# Shaping a minibinder against an actinomycete NUDIX hydrolase

The surface this binder covers on its target, a NUDIX hydrolase from Actinomycetes, runs from the N-terminal loop across several strands to the helical region near the C-terminus. It mixes nonpolar side chains with polar and charged ones.

Target sequence: MTDIVKRNARAILLDGDELVLIKRTKPDREPYWVSVGGGVEEEDATIEAALHREVFEELGGKLERAELVHLITDGLEGGVGVQHIFAARLESMDLAARTGTEFDKPERGGYEVVRVPFTAQAVRELNLMPPELAEFIATNTDAITSVLDTPIREA

The starting design, a three-helix minibinder of 88 residues: DEEEIEKKVKELSEDFKKKAEEIAKKYIKENGASDGDTEDIEEIVEILVKIAYLFFTQAYRRGDKKAEEISEEFLKNLEPFLKKFFKR

All structures here are computed, and each change in binding is a model's estimate for that variant's interface, with nothing measured. Every step makes substitutions in the binder and is compared with the running best, which is at first the starting design.

## What does L54->M + F81->Y + K87->S do?

The trio is disfavored by the calculation. Beforehand, the binder's F81 in helix 3 rests on target L71 and T73, while its L54 and K87 only graze the target. The variant cannot be placed reliably, so its contacts are unknown and no single substitution can be blamed.

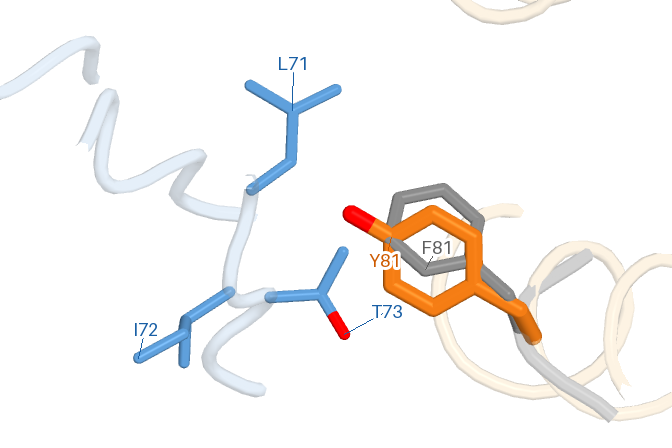
F81->Y is overlaid on the earlier pose, with the old side chain gray, the new one orange, and target L71, I72 and T73 blue. In every panel, a dashed line is a polar contact in that particular model; the text goes by what most predictions agree on, which may be fewer bonds.

## How does Q58->V fare?

It is predicted to diminish binding. The binder's Q58, in helix 2, lies against target S146 and V147 and hydrogen-bonds to T150. Valine lacks that polar group, and its branched shape suits helices poorly. Either could contribute, but the variant's placement is too uncertain to tell.

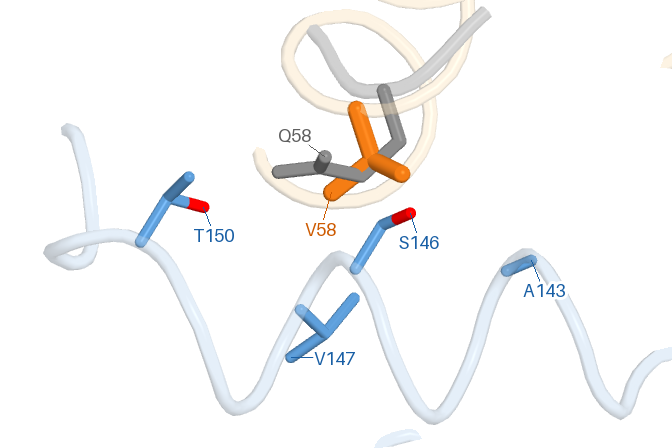
Q58->V is overlaid on the earlier pose beside target A143, S146, V147 and T150.

## What comes of F81->I?

This variant comes out far ahead in the prediction and becomes the running best. The local contacts do not explain why: phenylalanine leans on target L71 and T73, whereas isoleucine merely brushes T73. Elsewhere, binder A33, I44 and K84 gain contacts with target M1, V82 and V80, respectively, and binder D37 no longer crowds the like-charged target D3. The benefit may come from a shift in how the whole binder sits.

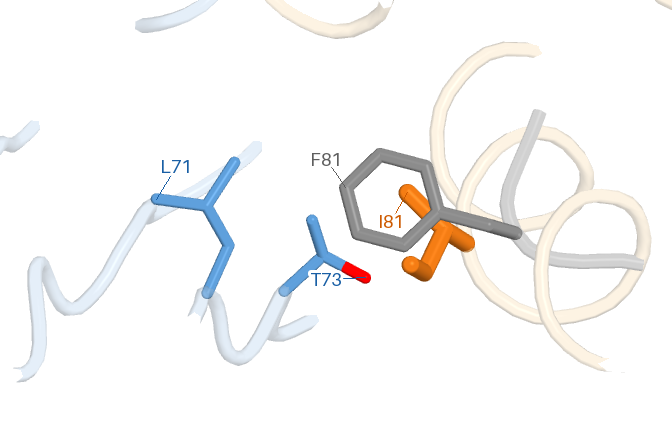
F81->I is shown with target L71 and T73.

## What about I47->E + Q58->A + P80->K?

The combination is predicted to be beneficial, and all three are carried forward. In helix 3, the new K80 forms a salt bridge with target E132, where proline only skims target T73. In helix 2, E47 keeps target L68 but loses L71, and A58 keeps target S146 but loses V147 and the hydrogen bond to T150. The charge pair is a plausible source of the gain, though it is not tested alone.

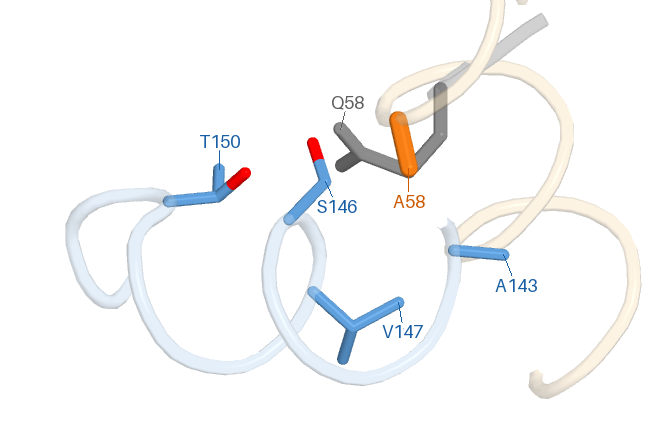
Q58->A appears beside target A143, S146, V147 and T150.

## What is the effect of D37->E?

It is predicted to be neutral, so the running best stands. Either acid at this helix 2 position touches target M1 and sits near the negative charge of target D3. The longer side chain leaves that chemistry much as it is.

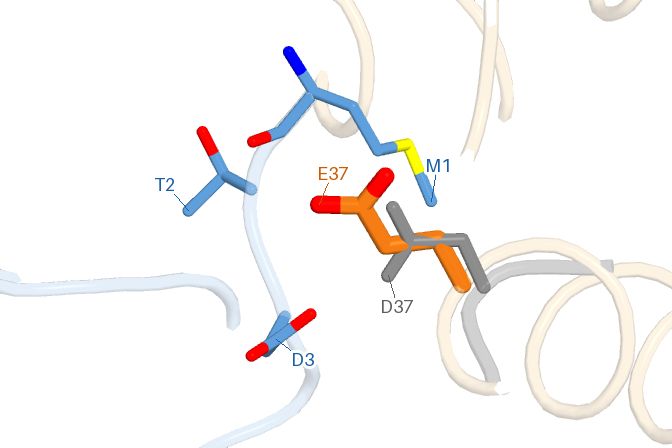
D37->E is drawn with target M1, T2 and D3.

## How does I41->M + I51->V + F85->S turn out?

It underperforms badly in silico. Binder F85, in helix 3, covers target M1, I4 and V80 while its backbone hydrogen-bonds to T2; serine makes only glancing contacts. In helix 2, M41 loses target M1 and the shorter V51 loses target H70. Thinner packing at several sites probably outweighs a new salt bridge between binder K84 and target E132.

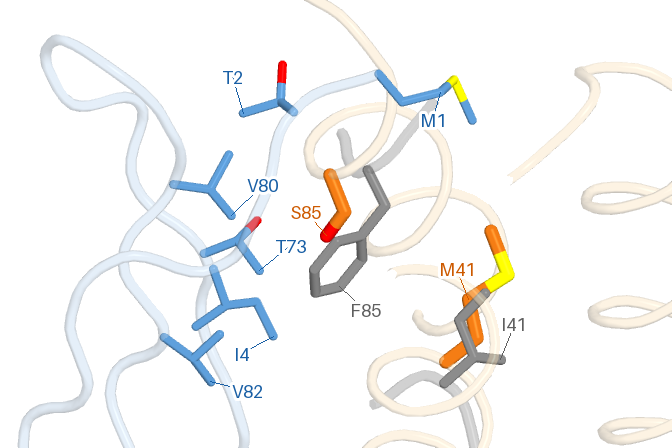
F85->S and I41->M are shown among target M1, T2, I4, T73, V80 and V82.

## What happens with K8->L + E21->K + D37->E?

The variant finishes level in the prediction and is not kept. Binder positions 8 and 21, in helix 1, have no lasting contact with the target before or after. Binder E37 again sits by target M1 and D3, as the aspartate does.

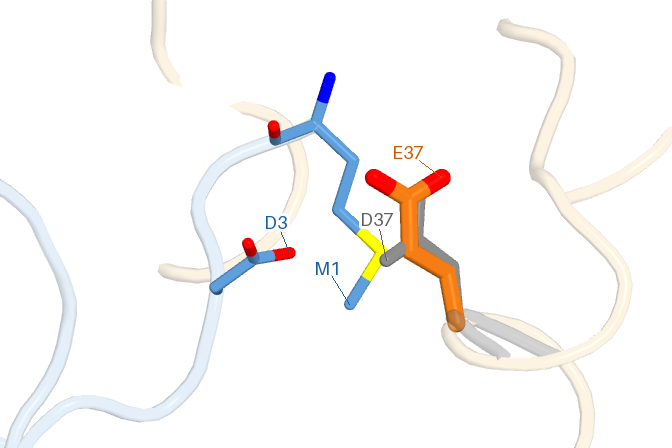
D37->E appears next to target M1 and D3.

## Where does I81->F lead?

Restoring phenylalanine is predicted to boost binding, giving a new running best. Isoleucine rests only on target T73, while the ring reaches I4, T73 and V82. Binder I44 also gains target I4 and V82, suggesting a fuller nonpolar cluster.

The opposite swap is strongly favored in the starting design, but binder positions 47, 58 and 80 now differ. The preferred side chain evidently depends on the rest of the interface.

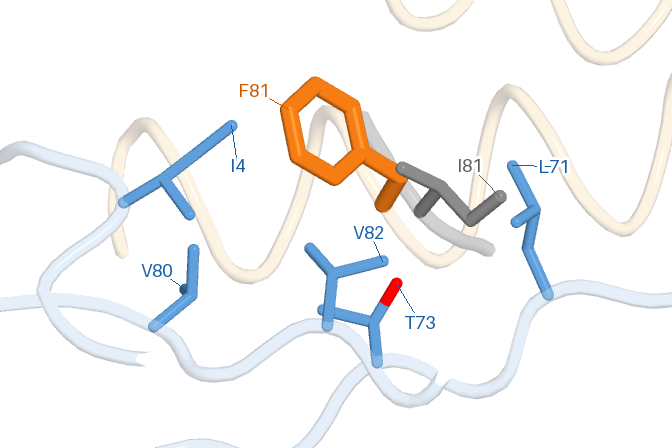
I81->F is drawn with target I4, L71, T73, V80 and V82.

## What follows from E43->D + L54->E + F85->W?

The calculation strongly disfavors this step and yields no dependable binding arrangement. In the running best, E43 pairs with target R7, L54 meets target V147, and F85 lies along target T2, D3 and I4. A shorter acid may miss its partner, a charge may suit valine poorly, and tryptophan may be too bulky, but these possibilities cannot be separated.

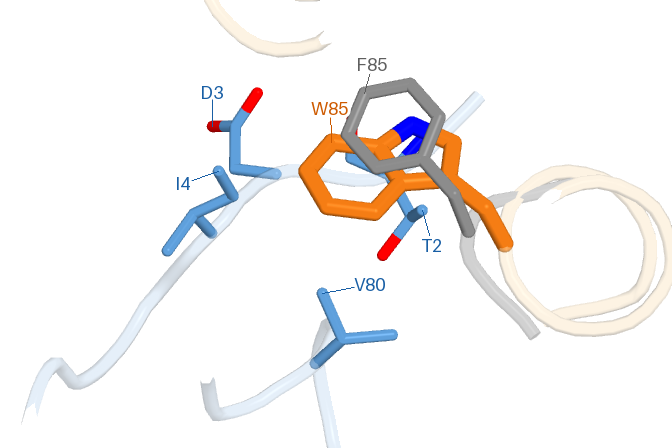
F85->W is overlaid on the earlier pose by target T2, D3, I4 and V80.

## How does F81->Y do alone?

It is predicted to be highly deleterious. Tyrosine keeps target T73 but gives up I4 and V82, and binder N77 loses its hydrogen bond to the backbone of target L71. Only a hydroxyl is added, so this largely nonpolar site seems to lack room or a partner for it.

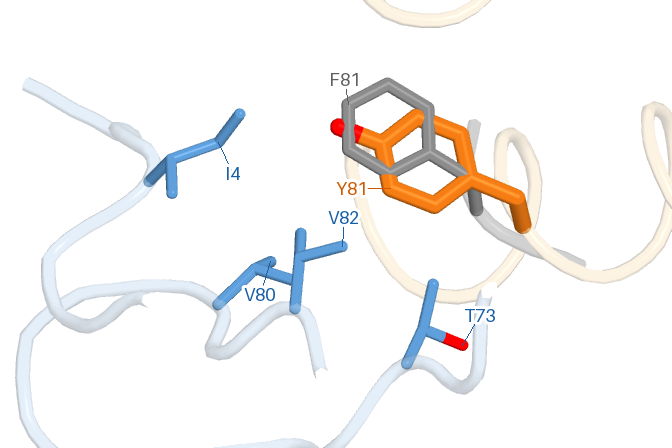
F81->Y is shown against target I4, T73, V80 and V82.

## And R62->Q + F81->Y + F85->D?

These come out far behind in the prediction, with no trustworthy placement. They replace binder R62, which lies on target D142, A143 and S146, and both rings that touch target I4. The tyrosine could suffice, given its result alone, and an aspartate near target D3 may add repulsion.

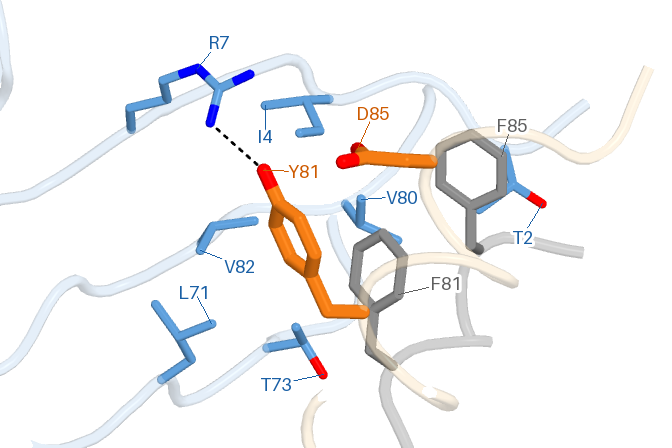
F81->Y and F85->D appear with target T2, I4, R7, L71, T73, V80 and V82.

## What does E72->D bring?

The calculation neither favors nor disfavors it, and E72 stays. This helix 3 position keeps its charge and has no stable target contact with either acid.

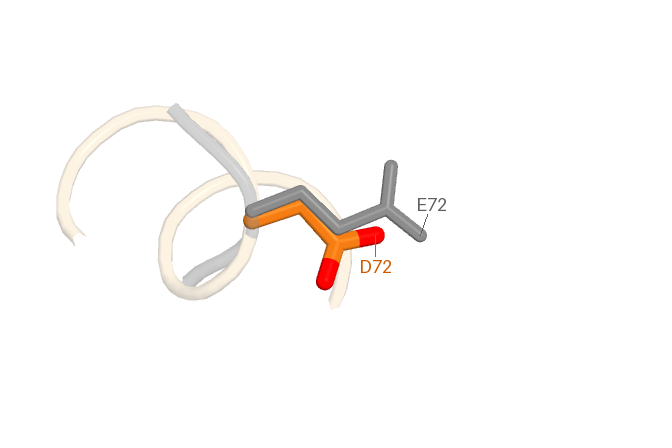
E72->D is shown with no target residue near enough to draw.

## How does E6->R play out?

The charge reversal is predicted to be neutral and is not adopted. In the running best, E6 in helix 1 has no steady partner on the target. Arginine hydrogen-bonds to the backbone of target A155, but a bond to the chain's last residue, which may be mobile, seems to be worth little.

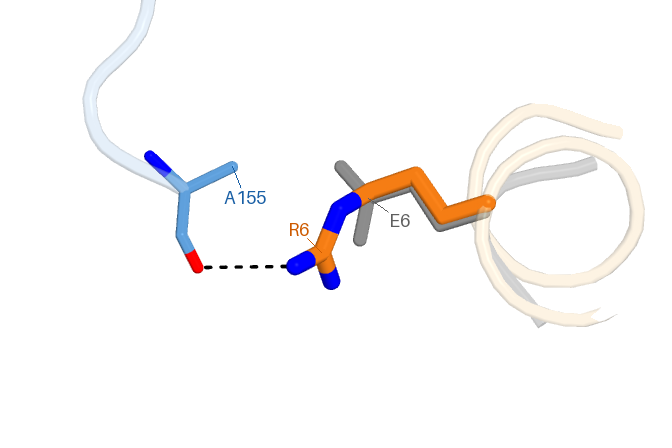
E6->R is drawn beside target A155.

## What results from F86->Y?

It performs on a par with the running best in silico, so F86 remains. In helix 3, tyrosine settles against target T2, which phenylalanine hardly reaches, and binder D37 and D40 gain hydrogen bonds to the same target loop. These additions bring no clear predicted gain.

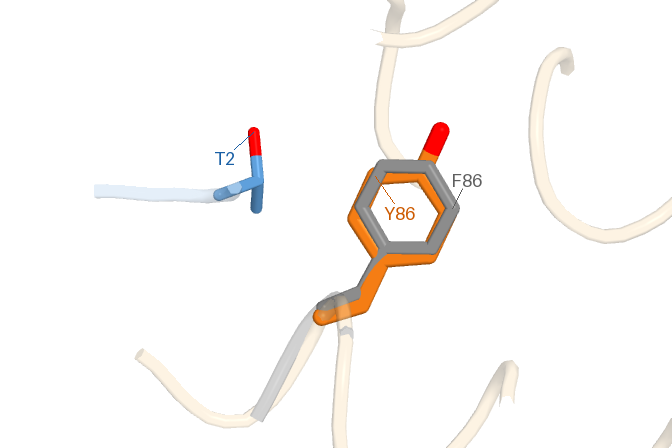
F86->Y appears with target T2.

## How does A33->L + A58->P + F85->L compare?

It is predicted to diminish binding sharply. In a binder loop, L33 loses alanine's faint contact with target M1. Binder P58 still meets target S146, but proline may distort helix 2. Binder L85 keeps target T2 and trades D3 and I4 for V80, while binder I44 loses target I4 and L71. A strained helix or looser packing around target I4 could be responsible, though neither is tested alone.

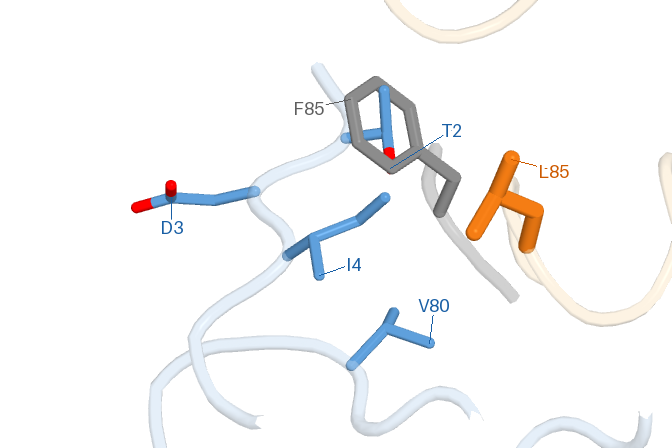
F85->L is shown with target T2, D3, I4 and V80.

## What does D37->N + E47->K + R62->K change?

The set is predicted to be neutral and is left aside. Binder N37 trades the like-charge pairing with target D3 for a hydrogen bond to the backbone of T2. Binder K47 keeps target L68 and H84 but brings a positive charge near R7, while binder K62 retains only target S146. Gains and losses may cancel.

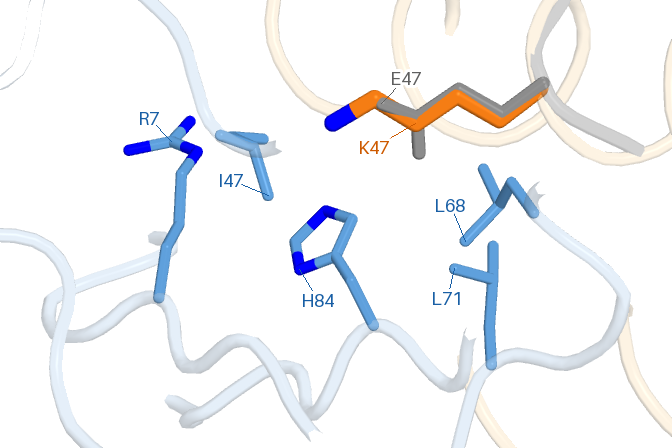
E47->K is drawn among target R7, I47, L68, L71 and H84.

## What comes of S34->T + D40->L + E47->Q?

This variant underperforms in silico. In the binder loop, T34 loses a light touch on target M1. In helix 2, L40 shifts from target D3 and I4 to V5 and V80, while Q47 keeps target L68 and H84 and adds L71. Binder I44 loses target I4, L71 and V82, which may outweigh the new contacts.

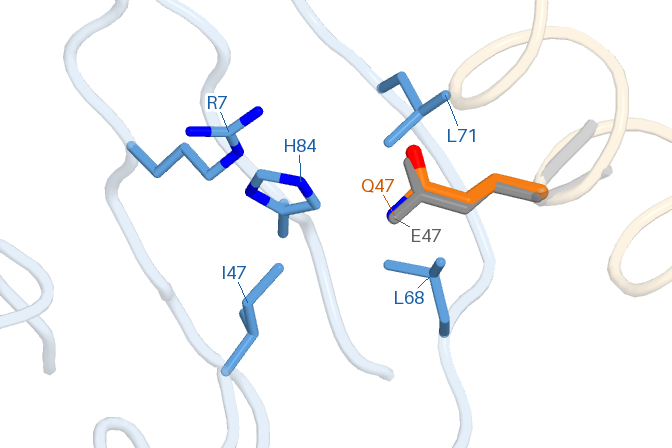
E47->Q appears with target R7, I47, L68, L71 and H84.

## How does R61->S fare?

It comes out even in the prediction, and R61 stays. In helix 2, arginine rests on target T150, which serine scarcely reaches. Binder E73 and N77 gain hydrogen bonds to target N140 and H70, respectively, so the loss may be either minor or offset.

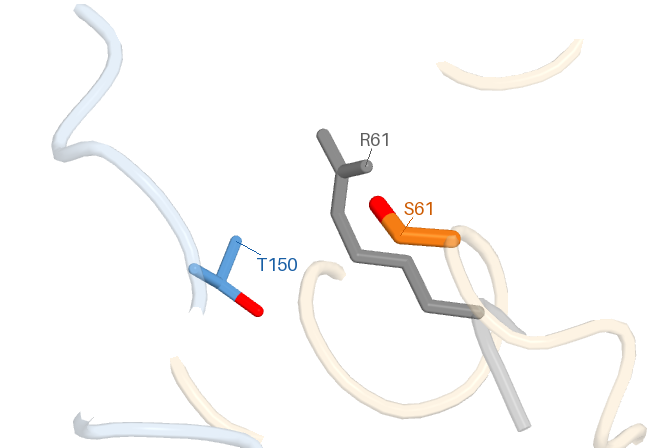
R61->S is shown beside target T150.

## Which design is best overall?

It carries I47->E + Q58->A + P80->K, with position 81 back to phenylalanine. It comes out far ahead of the starting design in the prediction, and its interface is modelled with confidence.

Final sequence: DEEEIEKKVKELSEDFKKKAEEIAKKYIKENGASDGDTEDIEEIVEELVKIAYLFFTAAYRRGDKKAEEISEEFLKNLEKFLKKFFKR

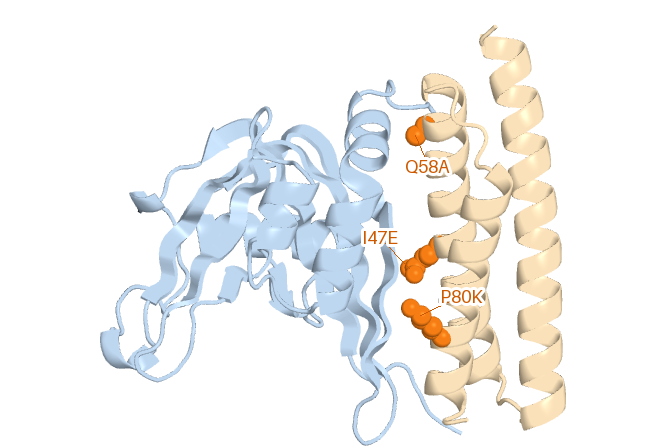
The final complex shows the target in pale blue and the binder in pale orange, with side chains that differ from the start as orange spheres.

## What does this target want from a binder?

The predictions favor nonpolar cover over target I4, V82 and the strand from L68 to L71, supplied by binder I44, L48, I51, F81 and F85. Binder L54 and F55 extend it to target V147, F136 and A143. In the final setting, phenylalanine at binder position 81 is favored over isoleucine and strongly over tyrosine. Every variant replacing F85 falls far behind, though always with other substitutions.

Around that core, the favored design pairs binder E43 with target R7, binder E47 with target H84, and binder K80 with target E132, and has a small, helix-friendly alanine at position 58. The separate worth of each is unknown. Binder positions 6, 37, 61, 72 and 86 tolerate the single changes tried.

The predictions argue against tyrosine at 81, valine at 58 and, less certainly, proline there, as well as changes that pull binder I44 away from target I4 and L71.